Researcher: The target is the sulfur carrier protein TusA from Pseudomonas paraeruginosa: MTHPVDAILDATGLNCPEPVMMLHNKVRDLAPGGLLKVIATDPSTRRDIPKFCVFLGHELVEQQEEAGTYLYWIRKKAD

The starting design is a 70-residue minibinder: GPPSSAESERELREILHLLVDILFENYGARVTLRSALRRMRRFARSYGSAFEGDLERFVRRRVRELKAAQ

Co-folded model of the target and the binder:
């Protein structure tokens, strides 16, 4: 089932630390509670993006892998 | 629109802490102060030049802490 998203971040082709840098900037632009889909190819994002969510207080709603691509759905904290 | 100066500084310190930590987790001992500063300055350009001195001091301190822990 697809999640209705408020924004999409294309971080394909980027390596640590750039996917997290772009993620932070994109989340800053979201309204509280906004849902962001992230598309990445760096395997380090499997550790880094969940850590970002925990550290900054956002919710990692879902995480998937499809043929060398990593997908993350992140909900910006409410406050 | 950009956040206030105080909010920007607090946000920048929080995200810089995380970014330096993930650099060490992914690259380990290869992380140097010079390489970390280069990446963090590029990232921080959207926060304005007013934070440059504080950025260098903050990044240097965190890099030193992490290297001492290795």
């Amino acid at each position: 089932m697809t999640h209705p998203v408020d924004a999409i971040l294309d971080a394909t082709g980027l390596n640590c630390p750039e996917p997290v840098m772009m993620l932070h900037n994109k989340v800053r632009d979201l309204a509280p509670g906004g849902l962001l889909k992230v598309i990445a190819t760096d395997p380090s994002t499997r550790r880094d993006i969940p850590k970002f969510c925990v550290f900054l207080g956002h919710e990692l709603v879902e995480q998937q892998e499809e043929a060398g691509t990593y997908l993350y759905w992140i909900r910006k904290k409410a406050d | 629109g950009p956040p206030s100066s105080a909010e920007s500084e607090r946000e920048l310190r929080e995200i810089l802490h995380l970014l330096v930590d993930i650099l060490f987790e992914n690259y380990g001992a290869r992380v140097t102060l010079r390489s970390a500063l280069r990446r963090m300055r590029r990232f921080a350009r959207s926060y304005g030049s007013a934070f440059e001195g504080d950025l260098e001091r903050f990044v240097r301190r965190r890099v030193r802490e992490l290297k001492a822990a290795q």

How does it sit?

Modeller: All structures and binding outcomes here are predictions, not measurements. The binder's first helix lays I15, L18, L19 and I22 across a hydrophobic patch that includes target V20, M21, F52 and F55. Its second helix adds F43 and Y47. Around these, binder E11, E25 and R42 form salt bridges with target R28, K51 and E18, respectively.

Researcher: What happens with I to M at position 15 and R to Q at position 39?

Modeller: This variant ranks better and becomes the working design. On the first helix, M15 keeps isoleucine's contacts with target H24 and F52 and also reaches L56. On the second, Q39 touches target P17, as arginine does. Methionine's reach may help, but neither substitution is isolated.

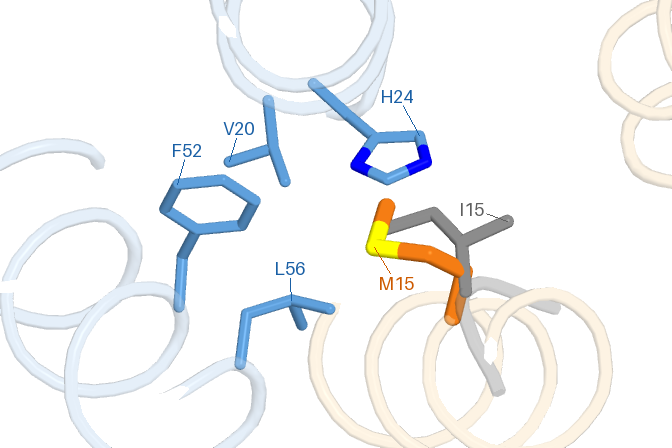
I to M at position 15, old side chain gray and new orange, with target V20, H24, F52 and L56 in blue. Throughout, dashed lines are the polar contacts of just the one model drawn; the text goes by what most predictions agree on, which may be fewer bonds.

Researcher: And M to I at position 15, V to L at 20 and Q to R at 39?

Modeller: Predicted binding is essentially unchanged, so the working design stays. I15 loses target L56, R39 pairs with target E18, and L20 makes no lasting contact. Both earlier substitutions are undone here, which cautions against crediting either strongly.

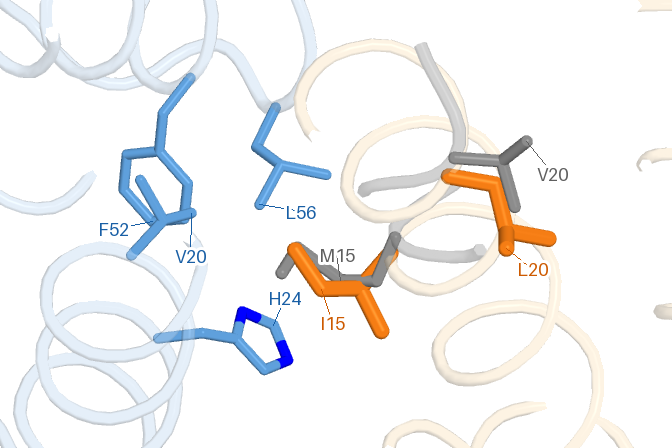
M to I at position 15 and V to L at 20, with target H24, F52 and L56.

Researcher: What about Y to M at position 27, M to W at 40 and R to I at 42?

Modeller: The calculation strongly disfavors them and cannot place the binder reliably. In the working design, Y27 hydrogen-bonds to the backbone of target C16, R42 pairs with target E18, and M40 grazes target M21. Lost polar bonds or tryptophan's bulk could be responsible.

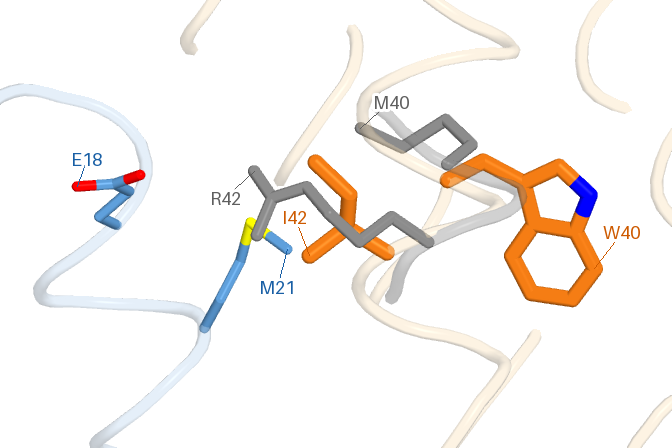
R to I at position 42 and M to W at 40, with target E18 and M21.

Researcher: M to I at position 15, H to Y at 17 and K to R at 67?

Modeller: These are predicted to be tolerated, but are not kept. I15 again loses target L56, Y17 takes over histidine's contact with target F55, and position 67, on the third helix, stays out of the interface.

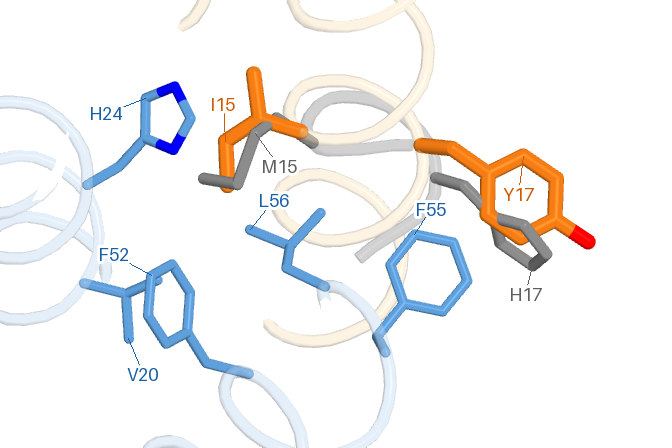
M to I at position 15 and H to Y at 17, with target H24, F52, F55 and L56.

Researcher: Suppose M to I at position 15 and H to Y at 17 come with I to M at 22.

Modeller: That ranks worse. M22 keeps target V20 and D48 but loses C16, and binder N26 loses its hydrogen bond to target R47. The other two substitutions are tolerated in the previous variant, suggesting that methionine fits this spot less well.

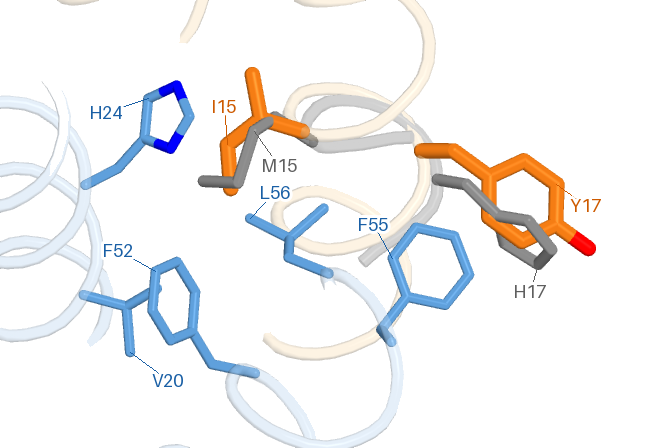
M to I at position 15 and H to Y at 17, with target V20, H24, F52 and F55.

Researcher: How about E to R at position 11, L to Q at 18 and S to Q at 46?

Modeller: Predicted binding is greatly reduced, with no dependable arrangement. Binder E11 and S46 otherwise engage target R28, which arginine might repel. Glutamine may also be too polar to replace binder L18 against target F52 and F55.

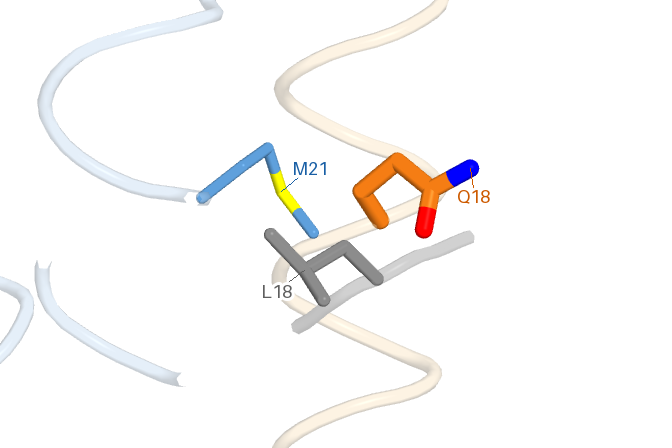
L to Q at position 18, with target M21 and the old binder overlaid on the new pose.

Researcher: N to G at position 26 and F to I at 43?

Modeller: The pair is predicted to impair binding. Glycine gives up asparagine's contact with target C16 and hydrogen bonds to target R47 and D48. I43 still meets target M21 and H24. The lost bonds are a plausible cause, though removing the ring could matter too.

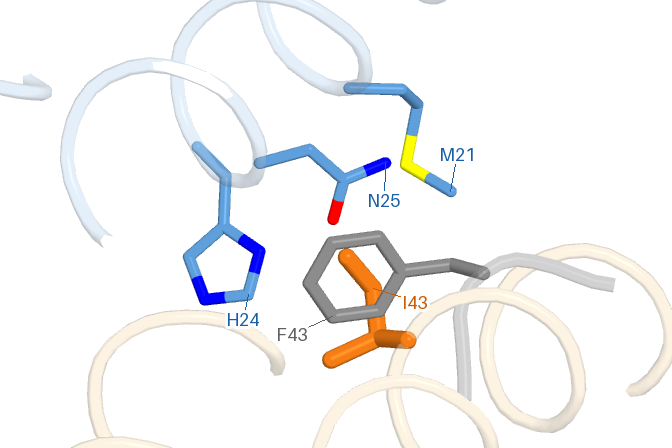
F to I at position 43, with target M21, H24 and N25.

Researcher: What of L to F at position 18, I to L at 22 and L to M at 23?

Modeller: They are slightly favored, and all enter the working design. Along the first helix, F18 retains target K51, F52 and F55; L22 keeps target V20 and D48 but loses C16; M23 still touches target P17. A ring may suit the target's phenylalanines, although these contacts do not explain the gain.

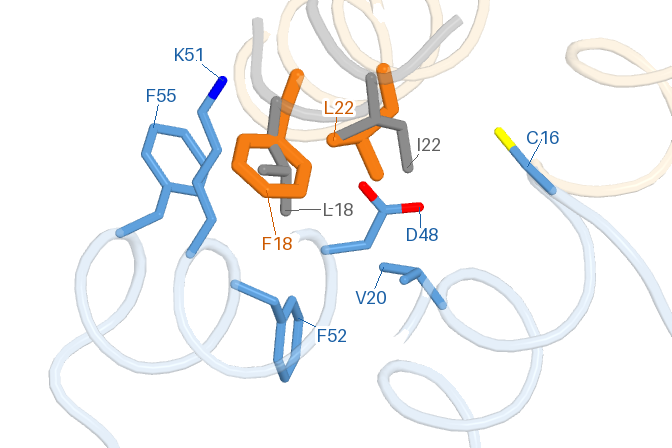
L to F at position 18 and I to L at 22, with target V20, D48, K51, F52 and F55.

Researcher: E to Q at position 11, N to T at 26 and F to M at 43?

Modeller: The variant ranks about level and is set aside. Q11 lets go of target H24 and R28. T26 still touches target C16 and hydrogen-bonds to target R47 instead of D48, while M43 preserves phenylalanine's contacts. The salt bridge from position 11 appears dispensable here.

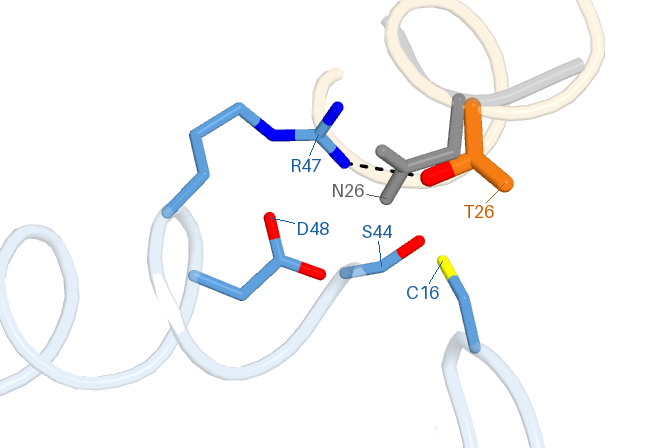
N to T at position 26, with target C16, S44, R47 and D48.

Researcher: And L to E at position 19, L to M at 22 and Y to E at 47?

Modeller: They are predicted to be severely damaging, leaving the binder's placement uncertain. Binder L19 ordinarily covers target V20 and M21, where burying a charge is probably costly. Replacing binder L22, beside target V20, or binder Y47, against target R28, may contribute.

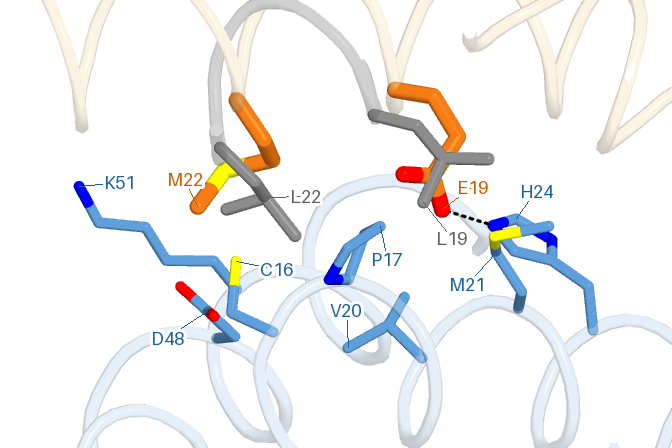
L to E at position 19 and L to M at 22, with target V20, M21 and D48.

Researcher: E to R at position 14, E to D at 25 and G to P at 53?

Modeller: Predicted binding is improved, and the working design takes all three. The shorter D25 keeps the salt bridge to target K51, gains a backbone hydrogen bond with target R47, and no longer crowds the like charge of target D48. Position 14 still touches target F55, and position 53 remains outside the interface. Relieved repulsion is plausible, but the credit cannot be divided.

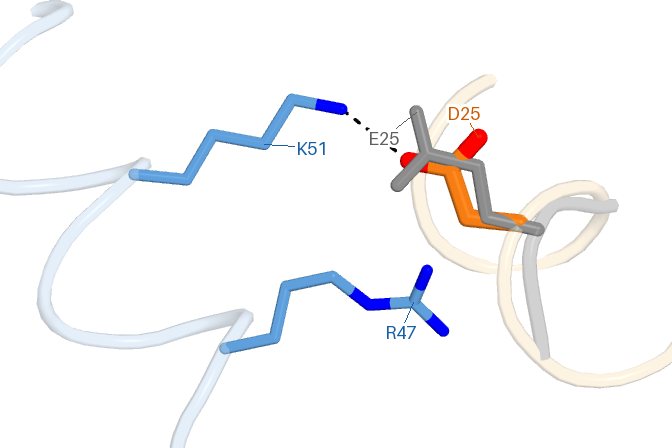
E to D at position 25, with target R47 and K51.

Researcher: What about E to T at position 11, F to Q at 18 and L to K at 22?

Modeller: This ranks far worse, without a trustworthy complex. Binder F18 and L22 otherwise cover target F52, F55 and V20, so polar replacements probably disrupt the hydrophobic centre. Threonine also cannot form glutamate's salt bridge to target R28.

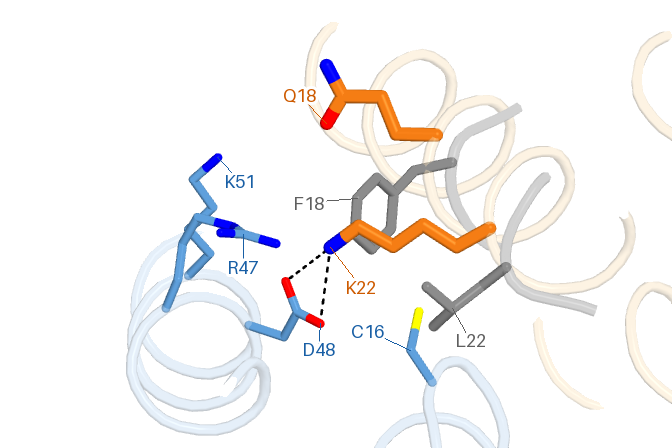
L to K at position 22 and F to Q at 18, with target C16, R47, D48 and K51 and the old binder overlaid on the new pose.

Researcher: S to R at position 5 and R to L at 42?

Modeller: The calculation slightly disfavors them. Position 5 has no stable target contact either way. L42 trades the salt bridge with target E18 for contact with target M21, perhaps an incomplete compensation.

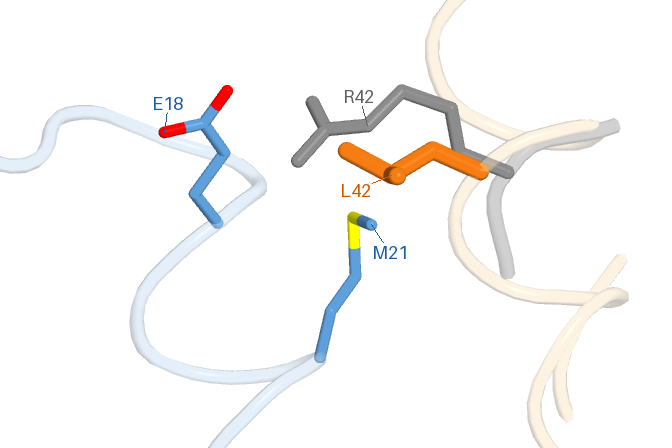
R to L at position 42, with target E18 and M21.

Researcher: R to K at position 42 and Y to E at 47?

Modeller: Both together are predicted to be tolerated, and the working design stays. K42 preserves the pairing with target E18. E47 exchanges tyrosine's packing for a salt bridge to target R28 and hydrogen-bonds to target H24 and N25. This suggests that glutamate here is not the main problem in the variant carrying binder E19.

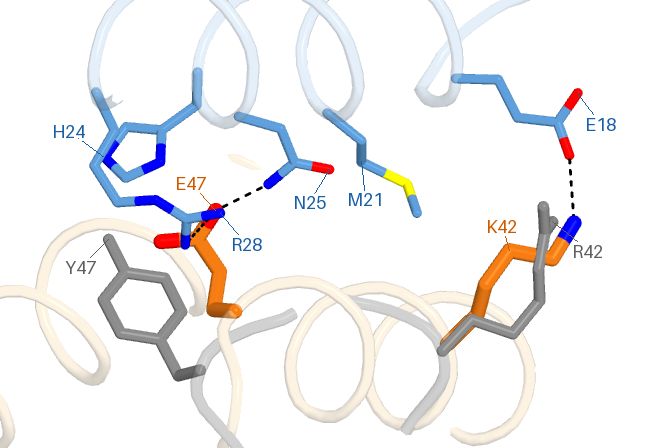
Y to E at position 47 and R to K at 42, with target E18, H24, N25 and R28.

Researcher: M to I at position 15, L to I at 22 and D to E at 25?

Modeller: Predicted binding is slightly reduced. I15 swaps target F52 for F55 and L56, and I22 regains target C16. E25 again approaches target D48, and that repulsion may offset the added packing.

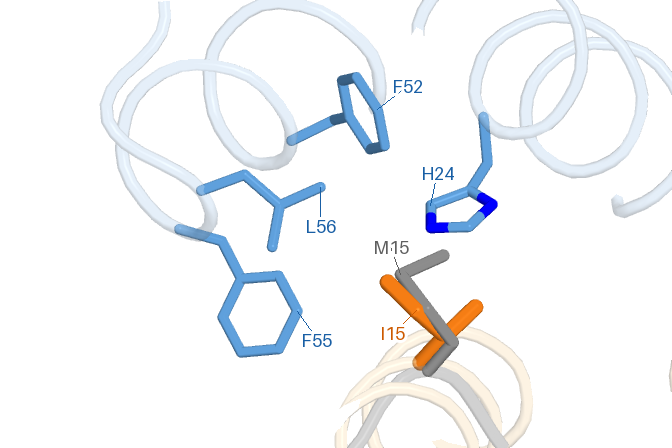
M to I at position 15, with target H24, F52, F55 and L56.

Researcher: F to L at position 18, D to E at 25 and S to T at 46?

Modeller: That variant ranks worse. L18 meets the same target residues with a smaller side chain, and T46 keeps serine's hydrogen bonds. E25 adds a salt bridge to target R47 but sits near target D48. Repulsion or the missing ring could explain the decline.

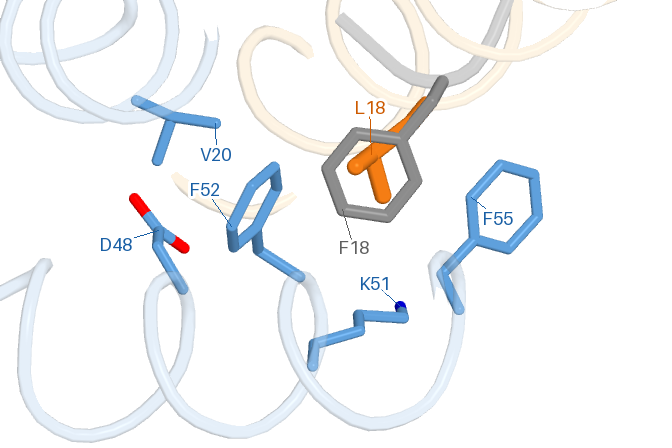
F to L at position 18, with target K51, F52 and F55.

Researcher: Which design is best overall?

Modeller: The working design carrying R14, M15, F18, L22, M23, D25, Q39 and P53, which ranks far better than the start: GPPSSAESERELRRMLHFLVDLMFDNYGARVTLRSALRQMRRFARSYGSAFEPDLERFVRRRVRELKAAQ

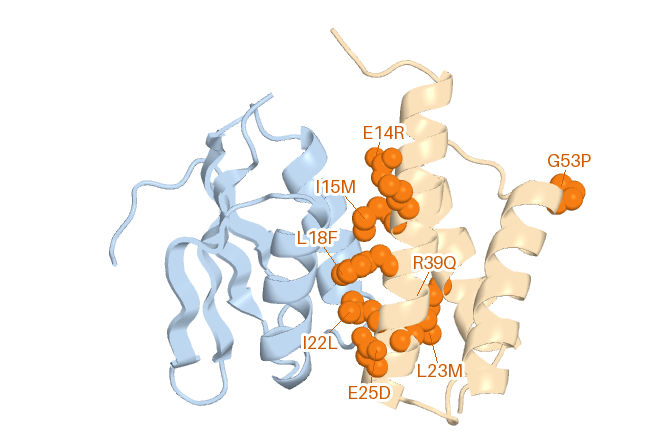
The final complex, with the target pale blue, the binder pale orange and side chains that differ from the start as orange spheres.

Researcher: What does this target want from a binder?

Modeller: The predictions favor a hydrophobic stripe at binder positions 15, 18, 19 and 22 over target V20, M21, H24, F52 and F55. Methionine or isoleucine serves at 15, phenylalanine perhaps edges out leucine at 18, and leucine or isoleucine suits 22. Phenylalanine or methionine at 43 extends that surface.

Around it, they favor a short acid at binder position 25 for target K51, a hydrogen-bonding side chain at 26, a positive charge at 42 for target E18, and tyrosine or glutamate at 47 for target H24 and R28. Binder Y27 seems worth keeping beside target C16. Although substitutions come in groups, the predictions argue against polar or charged residues at 18, 19 and 22, methionine at 22, and glycine at 26.